The starting design was a 67-residue minibinder aimed at a nuclear transport factor 2 family protein from Terriglobales, and it could not be placed on that target with confidence. All structures and changes in binding described here were computed, and none was checked by measurement.

Target sequence: MTKWIVALFSCAALWAAQPSAKDRQEVLAAMDAWKQATMNRDGAALQKLLHEDLTYSHSDGRTETKADVLKVVTTGKTIVEGIDFGETTVRVYGTTALVKGVVDFRNNAGGNKTTAHLNVLHVWLKGPGGWQMVGRQSTRLTP

Starting binder sequence: SKFSPAEEKRYQYRLQNLEGLLGIREEAEATGDKDPSDLGEDYELEDLAPPEVLRQMIEKLKAKLAQ

This is the structural model for those sequences.
Amino acid sequence: MTKWIVALFSCAALWAAQPSAKDRQEVLAAMDAWKQATMNRDGAALQKLLHEDLTYSHSDGRTETKADVLKVVTTGKTIVEGIDFGETTVRVYGTTALVKGVVDFRNNAGGNKTTAHLNVLHVWLKGPGGWQMVGRQSTRLTP
Amino acid sequence: SKFSPAEEKRYQYRLQNLEGLLGIREEAEATGDKDPSDLGEDYELEDLAPPEVLRQMIEKLKAKLAQ
């Protein structure tokens, strides 16, 4: 009796934890679209990719809303010239996805270049129009 | 140089960031704009050091790299 329950539990857990290839591909595509929209200052694309409830937290403890992110990306002094992800993981739990990785943000503010070396977690929600970012948290890494 | 290639790369990376931060700080002082959102993603309180402190850090690091 007990061995069968444990075995069924383990098999069910393995099946429940496996993300579909389609969902993983869609999340990676949304992540790439977000990178391109950010670097190209594409407010219309960001409107579609950012959830209305977004909390976007930086390594310094600042938290921005969707409206804040849109304003900074489209009209701010800083241009993001590159978003370079290293090794990343994508975990899909139904309509929620977690993207974790190390990333370099290459910034340019009026000719003043800096690079942020970060460990990030992005939280994506699947809605009627596709995947939208609802959360982002980062930690600054030393190189 | 007295540094390994990896160590020199890390110091050059830090130098580039210090020079970028100095430029941002000098522009903010010249215009009176104190909005820290212009520092981008890698913004911390220690990165808000006054320009004269940043210049000293830059010169010290340049001297270290020149040895």

## Mutant 1: positions 21 and 42

Changing the binder's leucine 21 to tyrosine and aspartate 42 to threonine was predicted to be advantageous. The binder now had a defined pose, with Tyr21 in its first helix resting against target Thr114 and Thr42 in its long loop grazing target Ala116. The aromatic ring may have given the helix a broader surface to settle on, although neither substitution was tested alone. Both were kept.

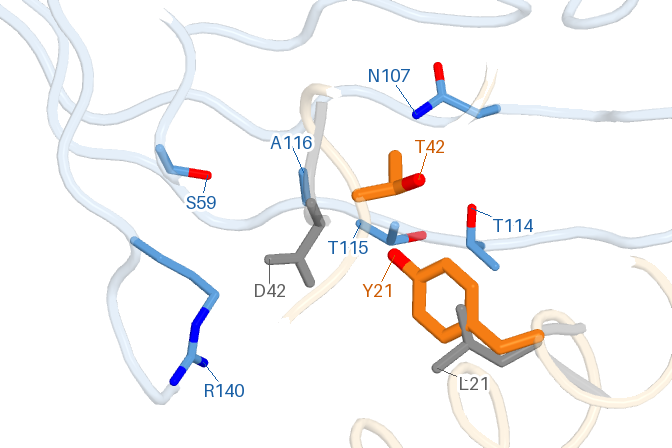
Aspartate 42 to threonine and leucine 21 to tyrosine near target Thr114, Ala116 and Arg140, with old side chains gray, new ones orange and target residues blue. The close-ups each come from a single predicted structure, whose polar contacts are dashed; the text follows the consensus of the predictions, so the two can differ.

## Mutant 2: positions 17 and 21

Asparagine 17 to glutamine, together with tyrosine 21 to glutamine, was predicted to be severely damaging. Both original residues had lain against target Thr114, and Asn17 had hydrogen-bonded to the backbone of target Thr115. The mutant had no reliable pose, perhaps because the longer amide misplaced that bond or because the ring was missing. It was discarded.

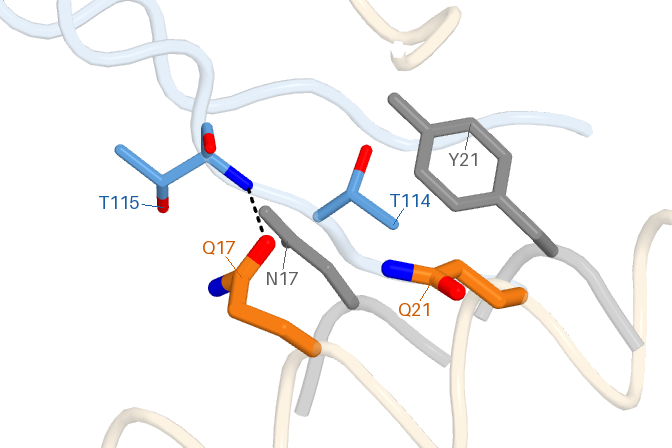
Asparagine 17 and tyrosine 21, each changed to glutamine, beside target Thr114 and Thr115.

## Mutant 3: positions 13 and 39

An advantage was predicted for tyrosine 13 to phenylalanine with leucine 39 to phenylalanine. Without the hydroxyl, residue 13 lost its hydrogen bonds to the backbone of target Thr115 and His117 but still packed against both residues and Pro143, suggesting that the ring mattered more. Residue 39 exchanged a faint contact with target Arg62 for one with Thr78. Binder Arg10 and Thr42 also settled against target Pro143 and Ala116, respectively. This became the best design so far.

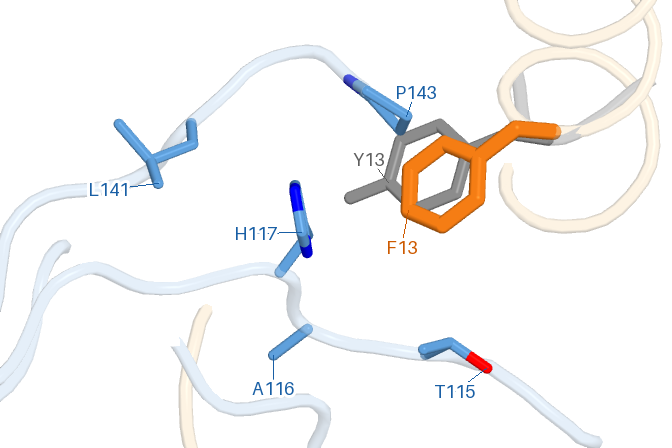
Tyrosine 13 to phenylalanine beside target Thr115, His117 and Pro143.

## Mutant 4: positions 23 and 41

Glycine 23 to threonine with glutamate 41 to asparagine was predicted to do heavy damage. Helical Gly23 had only brushed target Asn112. Glu41, in the loop, had hydrogen-bonded to target His58, packed against His58, Phe105 and Leu118, and formed a salt bridge with Arg136. A shorter, neutral asparagine cannot make that bridge, a plausible reason why no dependable pose remained. The pair was dropped.

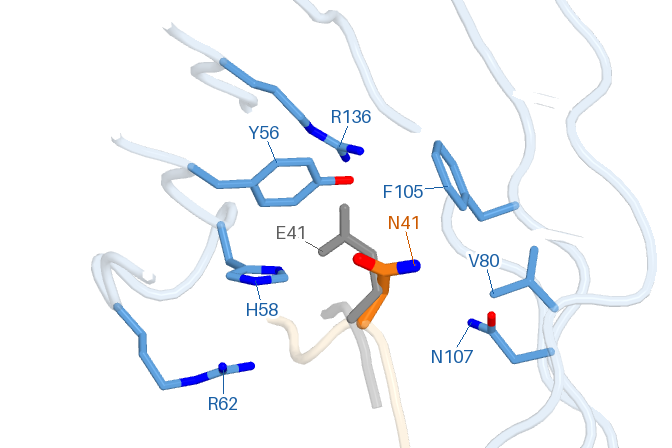
Glutamate 41 to asparagine among target Tyr56, His58, Phe105 and Arg136.

## Mutant 5: positions 20, 21, 39 and 44

Glycine 20 to serine, tyrosine 21 to arginine, phenylalanine 39 to proline and glutamate 44 to aspartate were together predicted to be highly damaging. Gly20 had skimmed target residues 112–114, Tyr21 had leaned on target Thr114, Phe39 had grazed target Thr78, and Glu44 had formed a salt bridge with target Arg140. Removing two rings and shortening the acid may have disturbed helix and loop at once. The pose became uncertain, and nothing was retained.

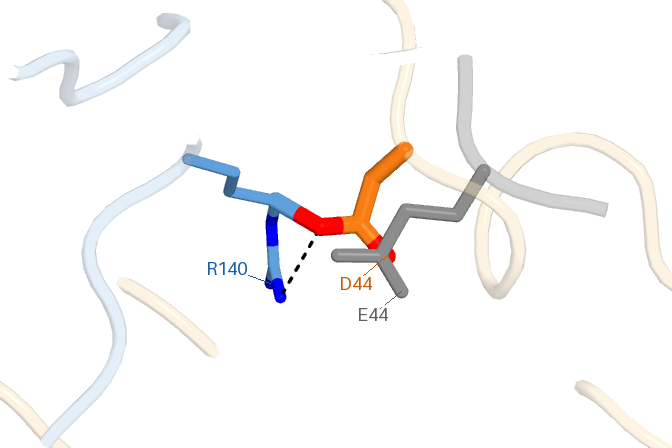
Glutamate 44 to aspartate beside target Arg140.

## Mutant 6: positions 23 and 41

For glycine 23 to lysine with glutamate 41 to histidine, the prediction was severe damage. The binder again could not be placed reliably. Histidine lacks the negative charge that had paired Glu41 with target Arg136, although a contribution from the lysine near target Asn112 could not be excluded. The mutant was set aside.

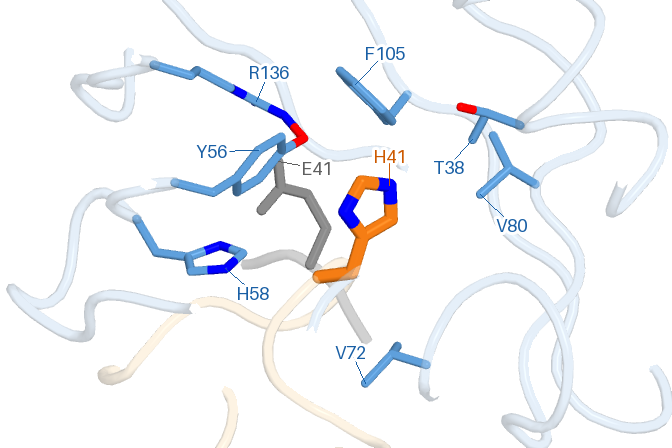
Glutamate 41 to histidine among target Tyr56, His58, Phe105 and Arg136.

## Mutant 7: positions 37, 45 and 62

Serine 37 to lysine, leucine 45 to proline and lysine 62 to glutamate were predicted to be tolerated, with little net change. Neither the two loop positions nor position 62 in the second helix held a lasting target contact before or after. Binder Asp38 stopped packing against target Lys77 at no evident cost. The best design so far was unchanged.

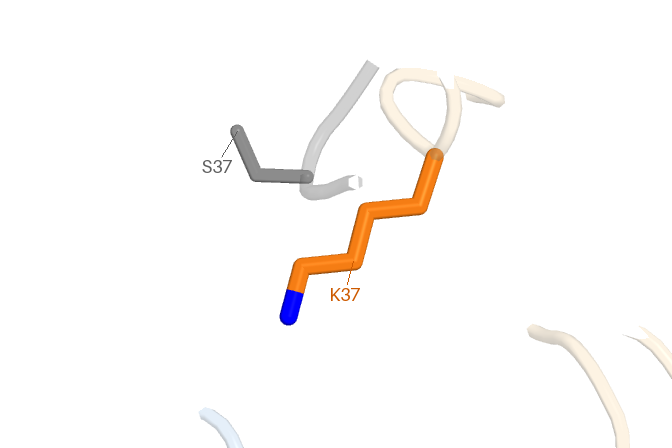
Serine 37 to lysine, with no target residue close enough to draw.

## Mutant 8: positions 13 and 38

Phenylalanine 13 to alanine with aspartate 38 to glutamate was predicted to be damaging. Alanine, with only a methyl group, lost the ring's contacts with target Thr115, His117 and Pro143. The longer Glu38 kept neither the packing nor the hydrogen bond that Asp38 had made with target Lys77. Either loss could have accounted for the decline, and neither substitution was kept.

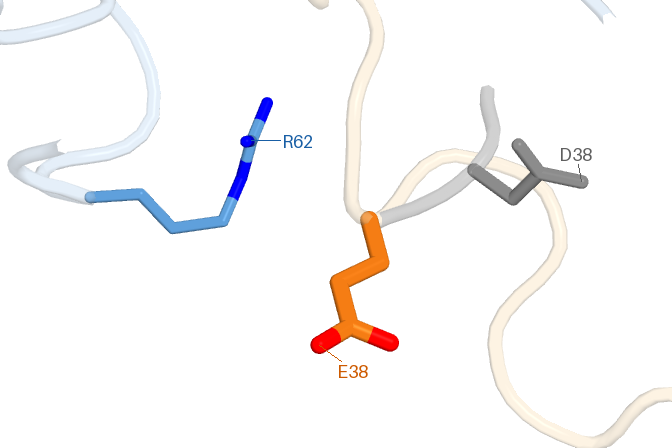
Aspartate 38 to glutamate near target Arg62, with the old binder laid onto the new pose.

## Mutant 9: positions 13, 20, 23 and 41

Damage was predicted for the combination of phenylalanine 13 to methionine, glycine 20 to glutamine, glycine 23 to histidine and glutamate 41 to tryptophan. The pose shifted, and the bulky, uncharged Trp41 only brushed target Arg62 and Thr78, losing all of the glutamate's contacts. Met13 lay against target His117 and Thr142, Gln20 met target Asn112 and Thr114, and His23 remained marginal.

Binder Tyr11 and Arg14 gained contacts at the target's C-terminus, but these apparently did not offset the losses in the loop, which extended to Asp38, Thr42 and Glu44. The mutant was rejected.

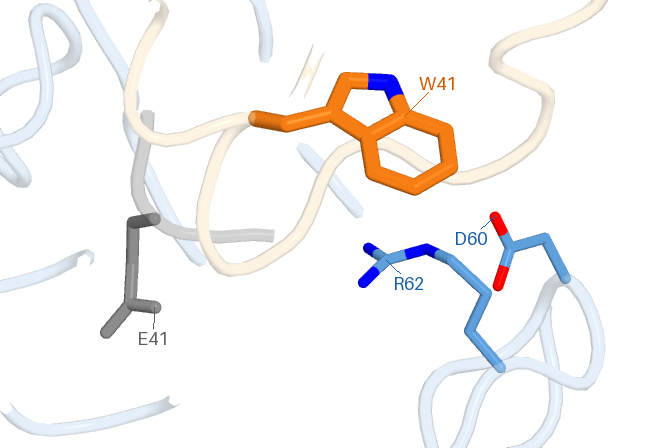
Glutamate 41 to tryptophan near target Asp60 and Arg62, with the old binder laid onto the new pose.

## Mutant 10: positions 24 and 44

Isoleucine 24 to valine and glutamate 44 to phenylalanine were jointly predicted to be damaging. One carbon smaller, Val24 still reached target Asn112 but no longer Ala109. Phe44 lost both the salt bridge and the packing with target Arg140, and binder Arg10 left target Pro143. Reach in the helix and charge in the loop may both have mattered, and the pair was not adopted.

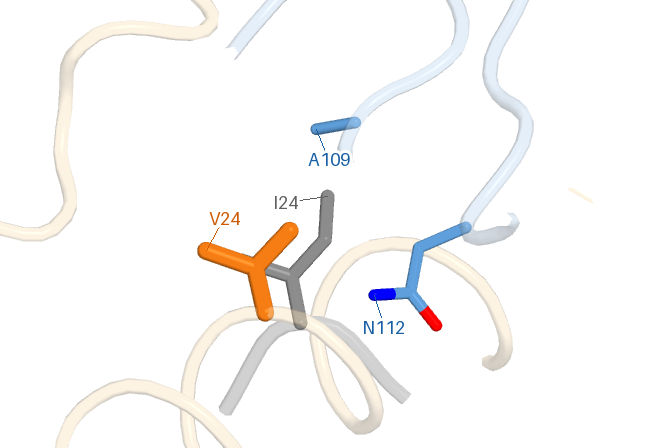
Isoleucine 24 to valine beside target Ala109 and Asn112.

## Mutant 11: positions 16, 34, 37 and 45

Glutamine 16 to lysine, lysine 34 to phenylalanine, serine 37 to lysine and leucine 45 to proline were predicted to be advantageous as a set. Residue 16 still grazed target Lys113, Lys37 now brushed target Arg62 and Val72, and residues 34 and 45 made no persistent contact. Binder Asp38 lost its side-chain hydrogen bond to target Lys77, and Thr42 its packing on target Ala116. These contacts did not explain the gain, and the substitutions at 37 and 45 had brought no net benefit in mutant 7. All four were carried forward.

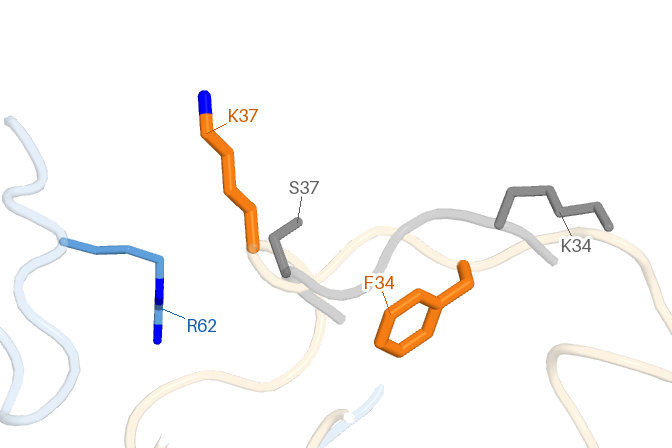
Serine 37 to lysine and lysine 34 to phenylalanine, shown with target Arg62.

## Mutant 12: positions 23 and 44

Glycine 23 to arginine with glutamate 44 to serine was predicted to be damaging. Arg23 added nothing to the glycine's faint contact with target Asn112. Whereas Glu44 had packed against target Arg140, the short, neutral serine only skimmed that residue and Asp60, again suggesting that a long acid suited this position. Both substitutions were dropped.

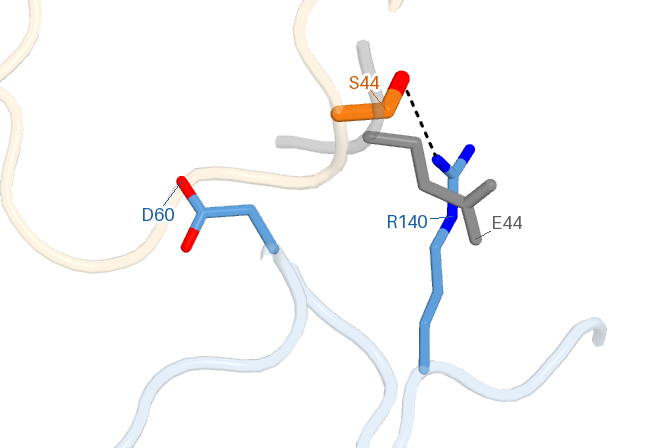
Glutamate 44 to serine near target Asp60 and Arg140.

## Mutant 13: positions 27 and 43

Glutamate 27 to leucine with tyrosine 43 to aspartate was predicted to be roughly neutral. Residue 27 stayed lightly in touch with target Gly110 and Asn112, while residue 43 went from grazing target Asp60 and Arg140 to grazing Thr115 and Arg140. Such peripheral contacts probably placed few demands on chemistry. Binder Glu41 gained a hydrogen bond to the backbone of target Ser59, but the best design so far stood.

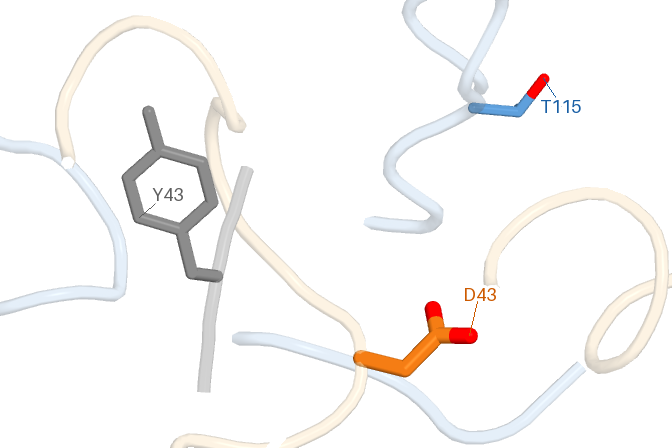
Tyrosine 43 to aspartate near target Thr115, with the old binder laid onto the new pose.

## Mutant 14: positions 12, 30 and 48

Glutamine 12 to arginine, alanine 30 to arginine and leucine 48 to serine were predicted to be tolerated without benefit. None of these positions engaged the target steadily in either form, which probably explained the indifference. Although binder Glu41 gained packing against target Phe105, the set was not adopted.

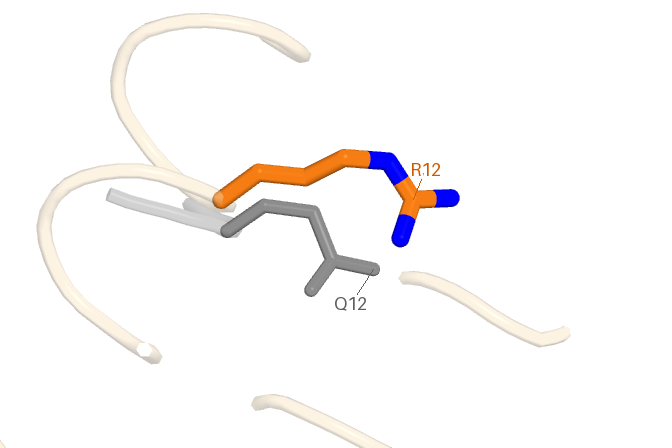
Glutamine 12 to arginine, with no target residue within drawing range.

## Mutant 15: positions 13, 33 and 38

Phenylalanine 13 to tyrosine, aspartate 33 to glutamate and aspartate 38 to leucine made a mutant predicted to be damaging. Tyr13 regained its hydrogen bonds to the backbone of target Thr115 and His117 but no longer packed against His117. At target Lys77, Glu33 lost the aspartate's salt bridge, and Leu38 kept only a backbone-to-backbone hydrogen bond. Binder Thr42 also lost a backbone hydrogen bond to target Arg140. Short acids may have suited the positive lysine best, and the mutant was discarded.

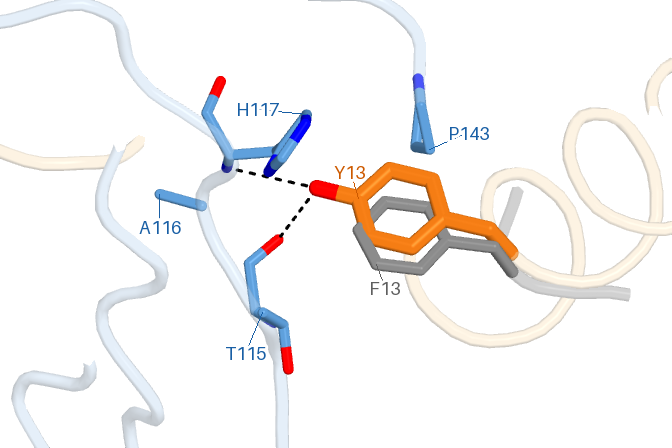
Phenylalanine 13 to tyrosine beside target Thr115, His117 and Pro143.

## Mutant 16: positions 3, 19 and 47

Phenylalanine 3 to leucine, glutamate 19 to glutamine and aspartate 47 to leucine were predicted to be advantageous. None of the new residues contacted the target steadily, and Leu47 gave up a salt bridge with target Arg140. Elsewhere in the loop, Glu41 gained packing on target Phe105 and Tyr43 on target Arg62, while Thr42 traded its hydrogen bond to target Arg140 for one to Thr78. Binder Arg10 left target Pro143. The benefit may have come indirectly from a reseated loop, and all three substitutions were retained.

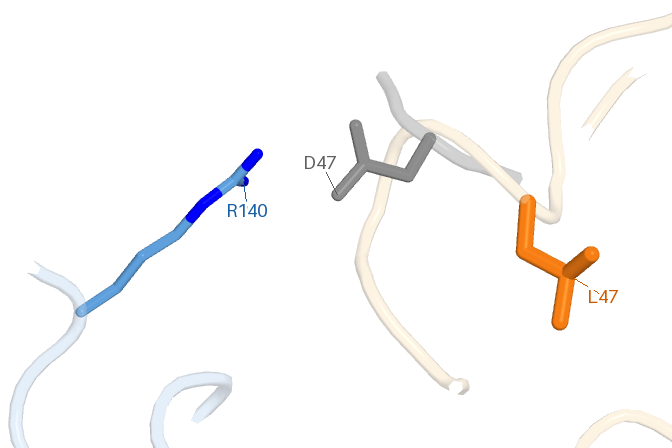
Aspartate 47 to leucine beside target Arg140.

## Mutant 17: positions 17, 23 and 40

Severe damage was predicted for asparagine 17 to glutamine, glycine 23 to alanine and glycine 40 to alanine. As in mutant 2, lengthening Asn17, which had bonded to the backbone of target Thr115, coincided with loss of a reliable pose. Gly23 had merely brushed target Asn112, but the backbone of Gly40 had hydrogen-bonded to target Arg62, and a methyl group there may have crowded or reshaped the loop. None was kept.

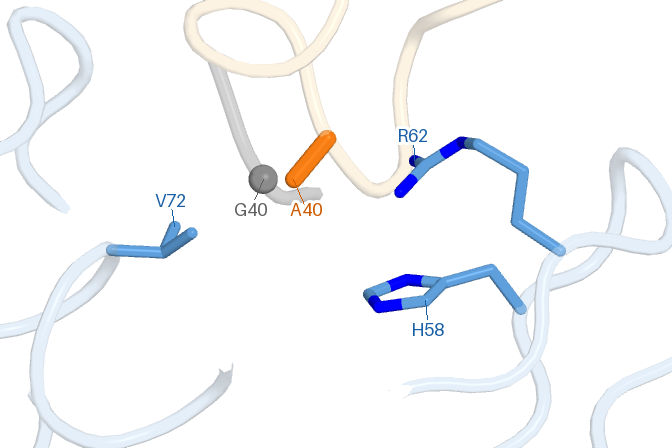
Glycine 40 to alanine near target His58, Arg62 and Val72.

## Mutant 18: positions 30, 61 and 62

Alanine 30 to arginine, leucine 61 to alanine and lysine 62 to glutamate were predicted to be advantageous. These helical positions had no lasting target contact before or after, so contacts offered no explanation. The substitutions at 30 and 62 had each appeared in a neutral mutant, but that at 61 was never tested alone. All three were kept.

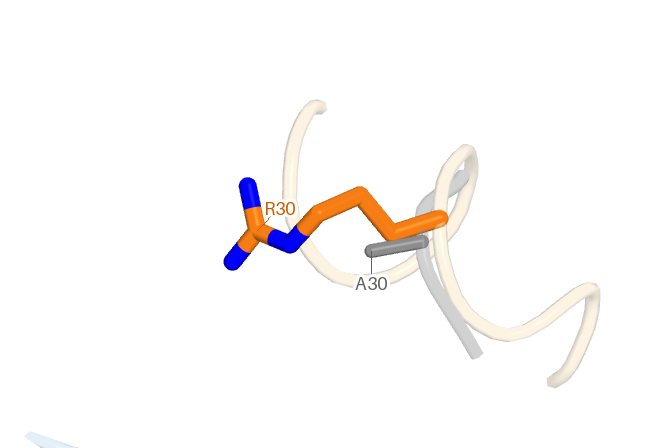
Alanine 30 to arginine, with no target residue near enough to show.

## The final design and the target's preferences

Mutant 18 was the best design overall and combined the substitutions of mutants 1, 3, 11, 16 and 18. It had a confidently modelled interface and was predicted to bind far better than the starting design.

Final binder sequence: SKLSPAEEKRYQFRLKNLQGYLGIREEAERTGDFDPKDFGETYEPELLAPPEVLRQMIEKAEAKLAQ

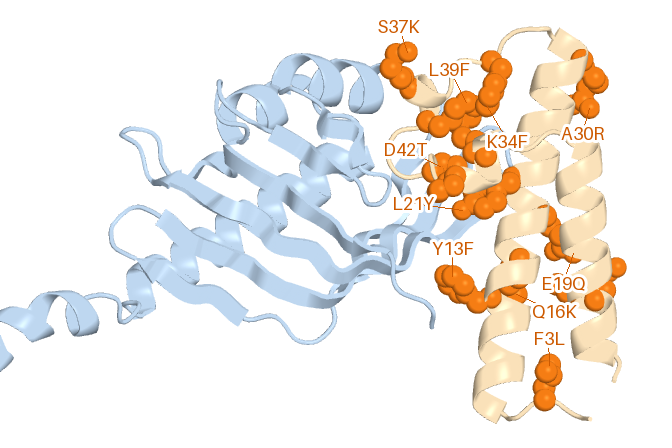
The whole final complex, with the target pale blue, the binder pale orange and side chains that differ from the start as orange spheres.

Because substitutions always came in groups, the preferences at single positions remained inferences. In the binder's first helix, the predictions favored a ring at 13 against target Thr115, His117 and Pro143, and asparagine at 17 to bond with the target backbone. They also favored tyrosine at 21 on target Thr114 and isoleucine at 24, large enough to reach target Ala109 and Asn112.

In the loop, the predictions favored acids of suitable length facing the target's basic residues: Asp33 and Asp38 at Lys77, Glu41 at Arg136, and Glu44 at Arg140, where binder Glu46 formed a further salt bridge. Glu41 also engaged target Tyr56, Phe105 and Asn107 in the final model. Around it, Phe39 packed against target Lys77 and Ala109, Gly40 bonded through its backbone to target Arg62, and Thr42 hydrogen-bonded to target Thr78.

The predictions argued against removing the rings at 13 and 21, lengthening Asn17, shrinking Ile24, or changing the length or charge of the acids at 33, 38, 41 and 44. Glycines 20, 23 and 40 were replaced only in mutants that fared worse, so keeping them was the cautious choice. Peripheral positions, the acid at 47 and the residues tested in the second helix offered the most room for variation.